Engineer: The target is a putative T6SS immunity periplasmic lipoprotein from Tatumella.

Target sequence: MKIYLLAALALLTGCCGRSGNVPETRQAVTVLQGNGPCITYAASPGDILLSAEFIRESGKGDNFYKSLISSRPVIKKGECLPVFGFHFEPAEQYNAYYLISNLNHPRKLILKSVFTLPGDHFGPAGVGP

Starting minibinder: QPRYSFFQLFQLFMRNGGVDEEVFGANLSPEQQKDFLQLALETFPPERARRMRELYERQKAKQ

Predicted structure:
């Protein structure tokens, strides 16, 4: 009945017409901590970070882009993804993107997070510019 | 208005198999363009990555 999928599977493996290496997009979990966002996801062993970008939704201000192609830091399960010392303006909405690969299984993953820091408590120590 | 960020362009490239040359040049710094190419080479099959390489070379030649 369904077991004949083996024969159909042989045809499907030859007929998956798109080169199917488009990276999967996944939503991250974001929890606000005292000095900024903690962005996490269900990391697999061997996941590495290739790049990151932070974009203010208003479209104004500086976007942040970080290439990690040369260093490829390993992402540990349960740890917050790096934010590289970027100052997130309170009460501004950001989109964070991370491009992730894996040392054991060379698939690509795009991780997306959308968050807004509160406006009243989470300014960095000291005066901003 | 902001046009596109690095990752928005990368997602468009993923969906469409290409990115408009004027959009690529107008929205990314030269350093970001180089990184875009490197990431495309590592992310996509050679034929799609080749199209990205050709676009990058044309933009670099304008500089």
């Amino acid at each position: 009945m369904k077991i004949y999928l083996l024969a159909a599977l042989a045809l499907l493996t030859g007929c998956c017409g798109r080169s199917g290496n488009v990276p999967e997009t996944r939503q991250a979990v974001t929890v606000l901590q005292g000095n900024g966002p903690c962005i996490t996801y269900a990391a697999s062993p061997g996941d590495i970070l290739l790049s990151a970008e932070f974009i203010r939704e208003s479209g104004k201000g500086d976007n942040f882009y970080k290439s990690l192609i040369s260093s490829r830091p390993v992402i540990k399960k349960g740890e917050c993804l790096p934010v590289f010392g970027f100052h997130f303006e309170p009460a501004e909405q950001y989109n964070a993107y991370y491009l992730i690969s894996n040392l054991n299984h060379p698939r690509k993953l795009i991780l997306k997070s959308v968050f807004t820091l509160p406006g009243d408590h989470f300014g960095p120590a000291g005066v901003g510019p | 208005q902001p046009r596109y960020s690095f990752f928005q362009l990368f997602q468009l490239f993923m969906r469409n198999g290409g990115v408009d040359e004027e959009v690529f040049g107008a929205n990314l710094s030269p350093e970001q363009q180089k990184d875009f190419l490197q990431l495309a080479l590592e992310t996509f099959p050679p034929e799609r990555a080749r199209r990205m390489r050709e676009l990058y070379e044309r933009q670099k030649a304008k500089q």

Analyst: Every structure and binding outcome here is computed, not measured.

Engineer: Does swapping the binder's F to V at position 6, with P to H at position 45, weaken or strengthen its grip?

Analyst: It is predicted to weaken it greatly. Binder F6, in helix 1, rests against target Y65, and its backbone hydrogen-bonds to target E53. Binder P45, in a loop, only grazes target S19. The mutant has no reliable docked structure. Losing the aromatic ring or the rigid proline could be responsible.

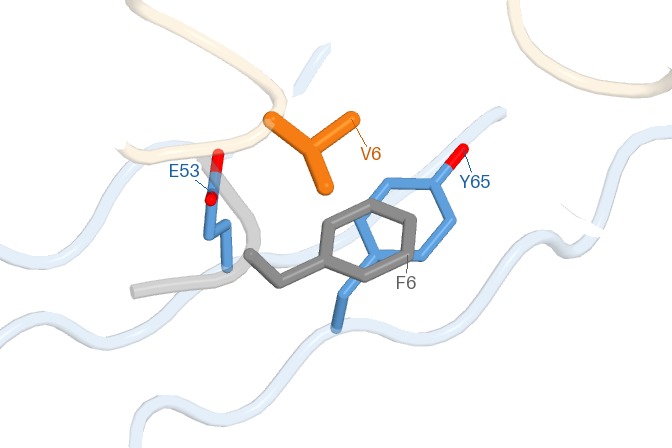
F to V at position 6 near target E53 and Y65, with the old side chain gray, the new one orange and target residues blue. Throughout, dashed lines are the polar contacts of just the one model drawn; only those that persist from model to model count as bonds in the text.

Engineer: Is the mutant with L to I at position 39 and E to R at position 42 tighter or looser?

Analyst: Looser, by prediction. Both sit in helix 3. Binder I39 keeps leucine's contacts with target I69 and L99 but misses L50. Binder E42 forms a salt bridge with target R72, whereas arginine puts positive charge beside target R72 and K108. Repulsion plausibly contributes, though the swaps aren't separated.

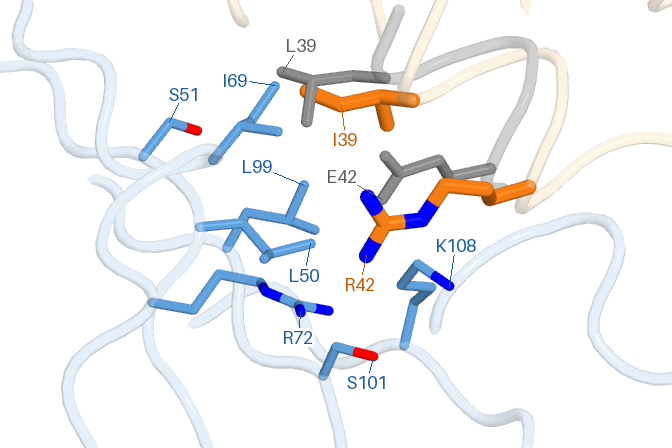
L to I at position 39 and E to R at position 42, with target L50, I69, R72, L99 and K108.

Engineer: If we make F to L at position 6 and P to I at position 45, do we lose affinity?

Analyst: Yes, predicted affinity falls steeply, and no dependable pose emerges. Leucine is hydrophobic but lacks the flat ring that binder F6 lays on target Y65. The loop proline is also gone again, so either swap could be the cause.

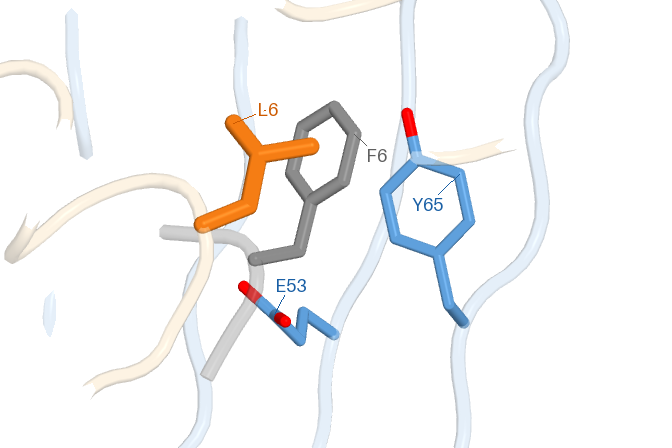
F to L at position 6, with target E53 and Y65.

Engineer: Does L to A at position 39, with P to L at position 45, improve binding, or is it a liability?

Analyst: It's a major predicted liability, leaving the docking uncertain. Alanine is probably too short for the greasy patch of target L50, I69 and L99 that binder L39 covers. Replacing P45 may also disturb the binder's loop.

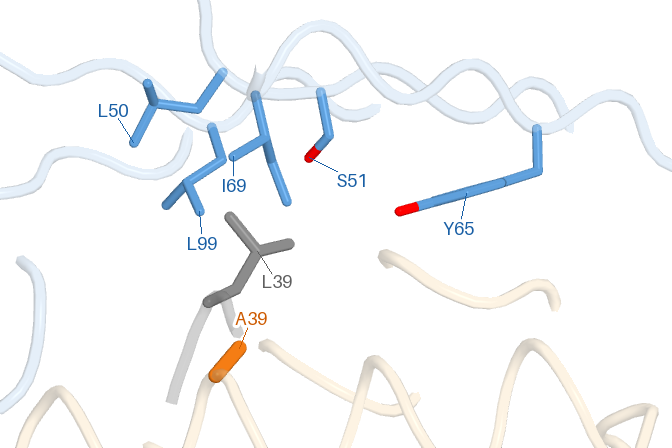
L to A at position 39, overlaid on the earlier design's pose, with target L50, I69 and L99.

Engineer: Is Q to F at position 11 favourable or unfavourable?

Analyst: Favourable in the prediction. Binder Q11, in helix 1, only skims target T25, Y97 and I110. Phenylalanine settles against Y97 and I110, on the target's strands, probably covering nonpolar surface that a polar amide suits poorly. This mutant becomes the working design.

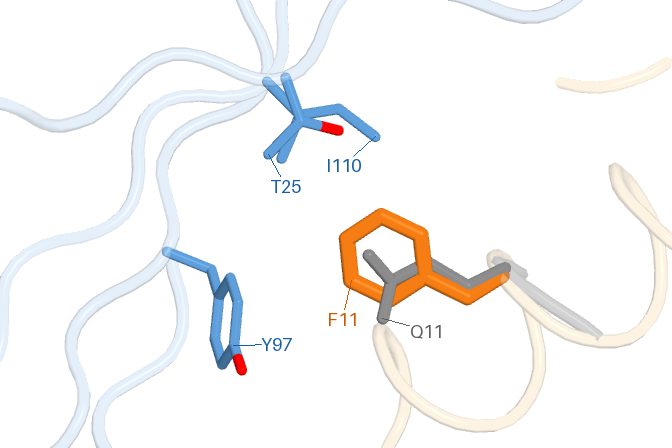
Q to F at position 11, with the old binder overlaid on the new pose beside target T25, Y97 and I110.

Engineer: Do N to Q at position 16, D to Q at position 35 and R to Y at position 48 weaken or strengthen the grip?

Analyst: They weaken the modelled grip sharply. Binder D35, in helix 3, hydrogen-bonds to target Y65 and S67, while the longer, neutral glutamine merely leans on them. Binder F7, Q32 and Q38 also lose contact with target I110, Y65 and I69, respectively. Positions 16 and 48 have little or no target contact, so I suspect the lost hydrogen bonds.

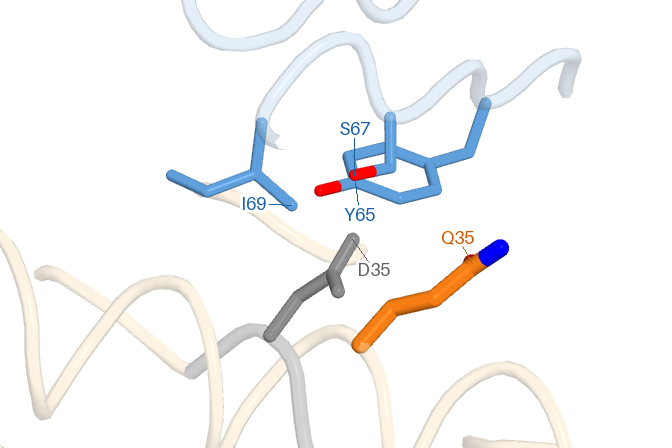
D to Q at position 35, with target Y65, S67 and I69.

Engineer: Relative to the working design, is F to L at position 7 tighter or looser?

Analyst: Much looser, as computed. Binder F7, in helix 1, nestles among target E53, Y97, L99 and I110. Leucine keeps the backbone hydrogen bond to E53 and touches Y97, Y98 and L99, but misses I110. The binder shifts, gaining a hydrogen bond from its T43 to target K108 but losing packing elsewhere, including its F11 against target Y97. This lone swap suggests that the site needs the larger, flat ring.

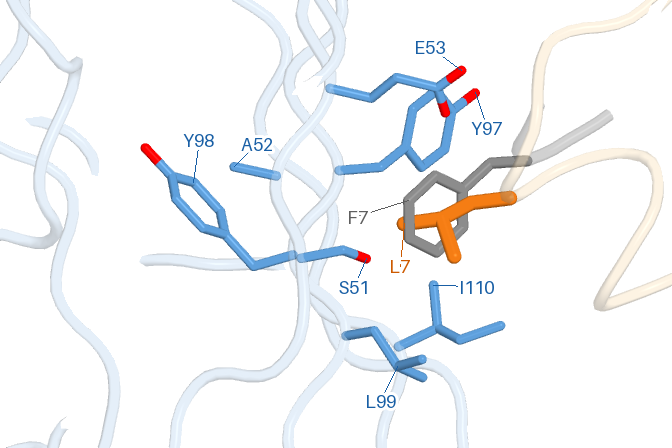
F to L at position 7, with target E53, Y97, Y98, L99 and I110.

Engineer: If we make R to E at position 15 and R to Y at position 48, do we lose affinity?

Analyst: Yes, predicted affinity falls. Binder position 15, in helix 1, has no lasting target contact either way. In helix 4, binder R48 brushes target S19 and G20, and tyrosine makes no persistent contact. Binder M14 also leaves target I110, but the contacts don't clearly explain the loss.

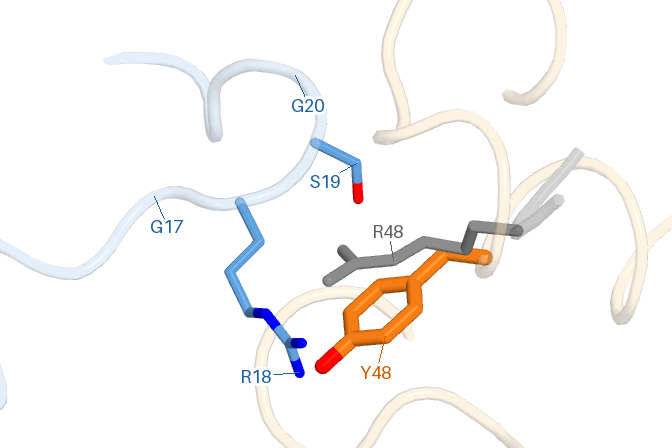
R to Y at position 48, with target S19 and G20.

Engineer: Do Q to T at position 1, F to M at position 6 and R to H at position 51 improve binding, or are they a liability?

Analyst: They're a severe predicted liability, with no trustworthy pose. Binder Q1 only grazes target G59, G61 and D62, and binder R51, in helix 4, makes no lasting contact. That points toward position 6, where flexible methionine may be a poor substitute for a ring against target Y65.

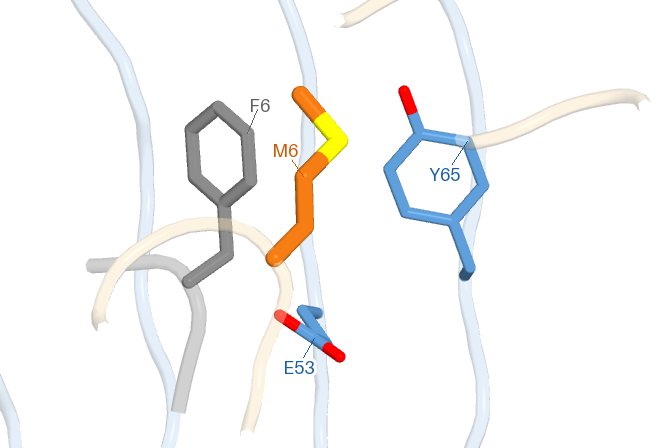
F to M at position 6, with target E53 and Y65.

Engineer: Are F to I at position 7 and E to A at position 42 favourable or unfavourable?

Analyst: Strongly unfavourable in the prediction, which cannot place the binder with confidence. The swaps remove both the ring against target Y97, L99 and I110 and the salt bridge to target R72. The leucine result makes binder position 7 a likely contributor.

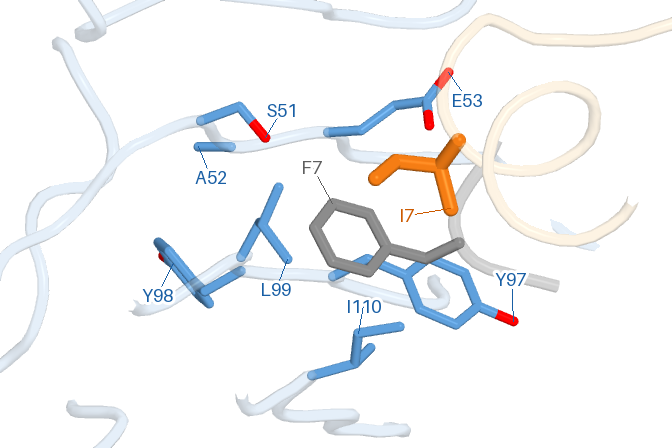
F to I at position 7, with target E53, Y97, L99 and I110.

Engineer: Do E to Q at position 42 and T to S at position 43 weaken or strengthen the grip?

Analyst: They strengthen the predicted grip. Binder Q42 gives up the salt bridge to target R72 and instead hydrogen-bonds and packs with target K108. Binder T43 presses on target P23 and K108, while the smaller serine lightly touches target S19 and N21 to P23.

The pose moves: binder F10, E31 and L39 gain target P23, S67 and K108, respectively, as binder M14 leaves target V22, P23 and I110. The salt bridge appears dispensable, and the gain may come from this reseating. Both swaps enter the working design.

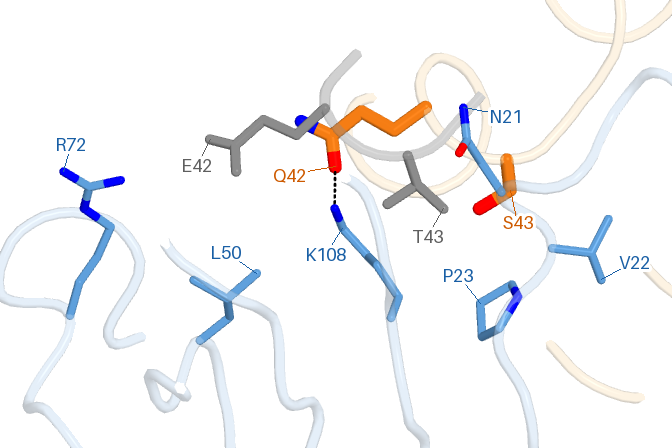
E to Q at position 42 and T to S at position 43, with target N21, V22, P23, R72 and K108.

Engineer: Is the mutant with E to Q at position 31 and S to A at position 43 tighter or looser?

Analyst: Looser, by prediction. In helix 3, binder Q31 keeps glutamate's contact with target S67 and adds a hydrogen bond, and binder A43 bonds backbone to backbone with target N21. However, binder L39 loses target K108, and binder F44 loses target V22. That packing may outweigh the new bonds.

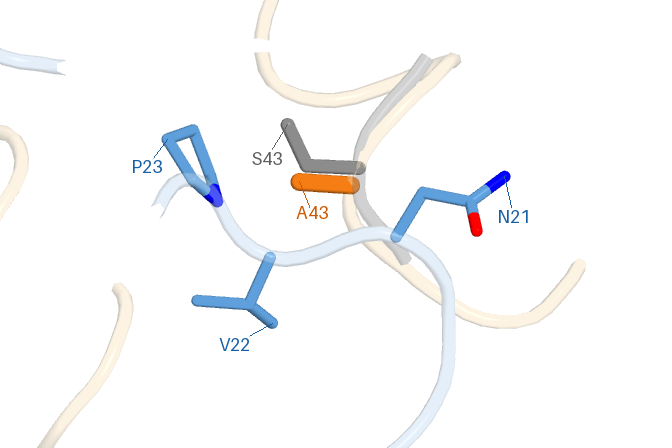
S to A at position 43, with target N21, V22 and P23.

Engineer: If we make F to Y at position 6, F to S at position 10 and E to W at position 31, do we lose affinity?

Analyst: Yes, predicted affinity drops heavily, without a credible pose. Tyrosine adds a hydroxyl near target Y65, serine removes a helix 1 ring from target P23, and tryptophan adds bulk beside target S67. Any of these could contribute.

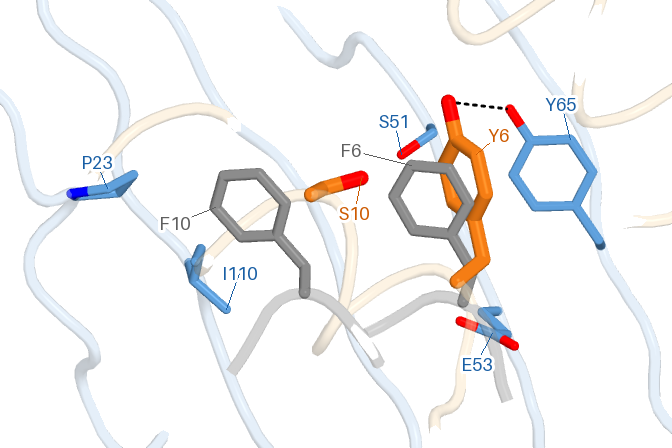
F to Y at position 6 and F to S at position 10, with target P23, E53, Y65 and I110.

Engineer: Do F to N at position 6, F to H at position 7 and F to T at position 44 improve binding, or are they a liability?

Analyst: They're a large predicted liability, and the docking becomes unreliable. Polar side chains replace both helix 1 rings on the target's strands, along with binder F44, a loop residue resting on target V22. Too little hydrophobic packing probably remains.

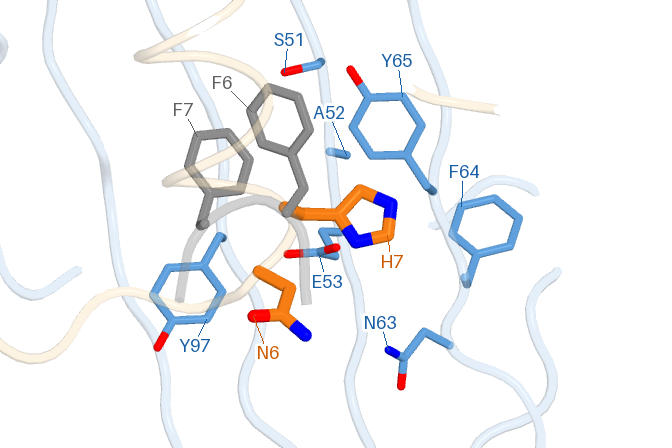
F to H at position 7 and F to N at position 6, overlaid on the earlier design's pose, with target E53, Y65 and Y97.

Engineer: Is Q to E at position 59 favourable or unfavourable?

Analyst: Neither; it looks neutral in the prediction. This binder position, in helix 4, has no lasting target contact with either side chain. The working design keeps glutamine.

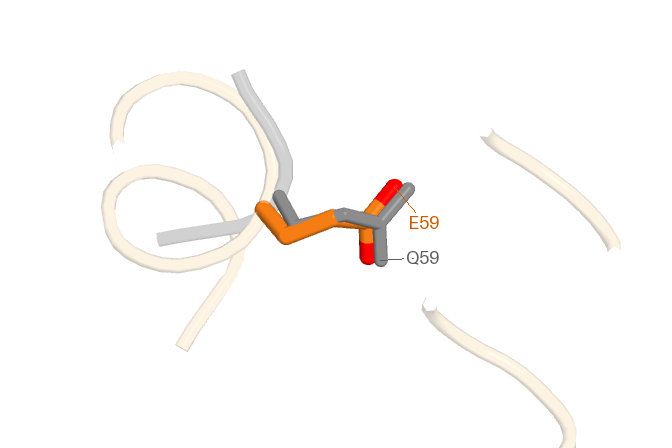
Q to E at position 59, with no target residue close enough to draw.

Engineer: Does F to L at position 10 weaken or strengthen the grip?

Analyst: Neither; the predicted grip is essentially unchanged. Binder F10 lies on target P23, whereas leucine just brushes target I110. Binder F44 picks up target P23, and binder Q8 gains target I55, perhaps compensating. The working design stays as it is.

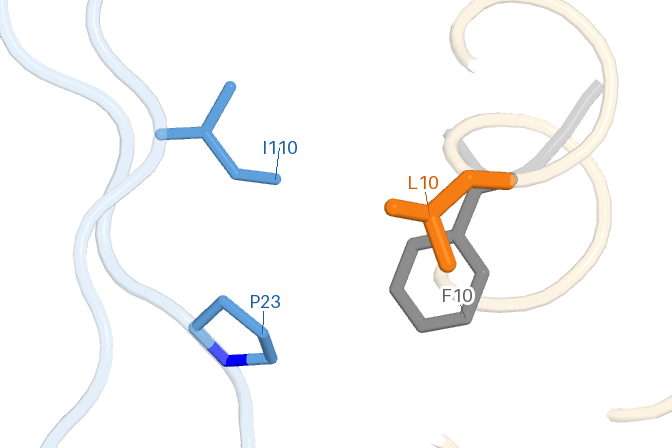
F to L at position 10, with target P23 and I110.

Engineer: Is the mutant with S to G at position 5, F to L at position 10 and N to Q at position 16 tighter or looser?

Analyst: Tighter, as modelled. Binder S5, in the loop before helix 1, hydrogen-bonds to target E53 and packs against I55, while glycine only skims them. Binder L10 sits against target I110, and position 16 still has no lasting contact. Binder S43 gains packing with target N21 and a hydrogen bond to K108, and binder F44 reaches target P23.

Leucine alone is neutral, so the other swaps or the combination seem to matter, perhaps through glycine's backbone freedom. All three enter the working design.

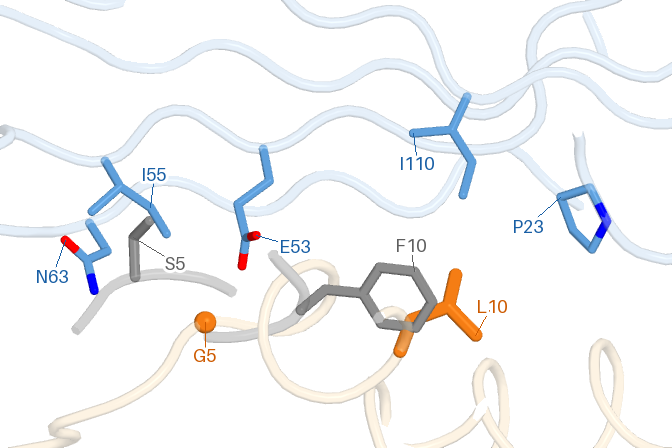
S to G at position 5 and F to L at position 10, with target P23, E53, I55 and I110.

Engineer: If we make R to K at position 3 and D to Y at position 35, do we lose affinity?

Analyst: Yes, predicted affinity falls a long way. Binder position 3, in the opening loop, has no persistent target contact either way. Tyrosine at 35 reaches target I69 and L99 but forfeits aspartate's hydrogen bonds to target Y65 and S67. The pose shifts, and although binder M14 regains target V22, binder E31, Q38 and S43 lose packing with target S67, I69 and N21, respectively. As with glutamine, the lost hydrogen bonds are a likely cause.

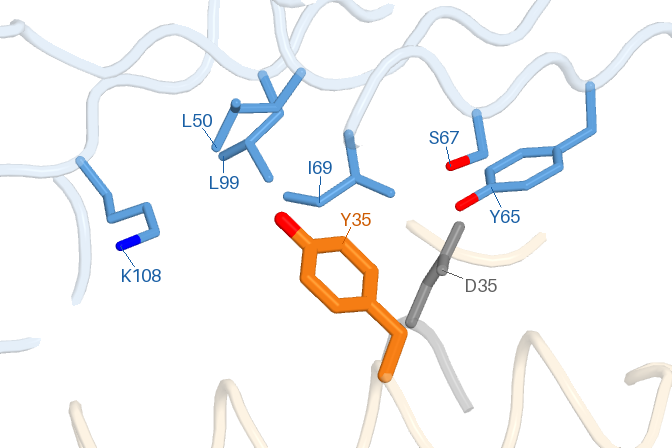
D to Y at position 35, with target Y65, S67, I69 and L99.

Engineer: Which design is best overall?

Analyst: The working design, carrying G5, L10, F11, Q16, Q42 and S43. It is predicted to bind far better than the start, with a confidently modelled interface.

Final sequence: QPRYGFFQLLFLFMRQGGVDEEVFGANLSPEQQKDFLQLALQSFPPERARRMRELYERQKAKQ

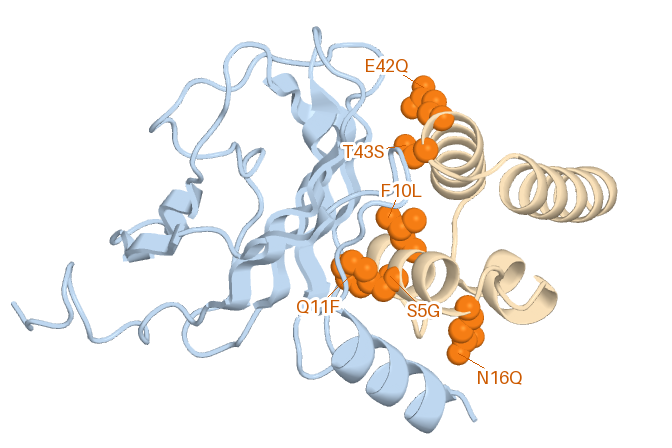
The whole final complex, with the target pale blue, the binder pale orange and side chains that differ from the start as orange spheres.

Engineer: What does this target want from a binder?

Analyst: The predictions favour aromatic rings from helix 1 against the target's strands: F7 on Y97, L99 and I110, F11 on Y97 and I110, and F6 on Y65. The backbone at binder positions 6 and 7 hydrogen-bonds to target E53. Single swaps support F7 and F11, whereas F6 is only ever replaced alongside other residues. Position 10 accepts phenylalanine or leucine.

In helix 3, they favour short, charged D35 bonding to target Y65 and S67, hydrophobic L39 against target L99 and K108, and neutral Q42 paired with small, polar S43 near target K108. In the following loop, binder F44 covers target V22 and P23.

The predictions argue against smaller or polar replacements for the rings at 6 and 7, longer or bulkier residues at 35, and positive charge at 42 beside target R72 and K108. Keeping binder P45 is prudent too, since every mutant lacking it fares far worse, though each also alters a contact residue.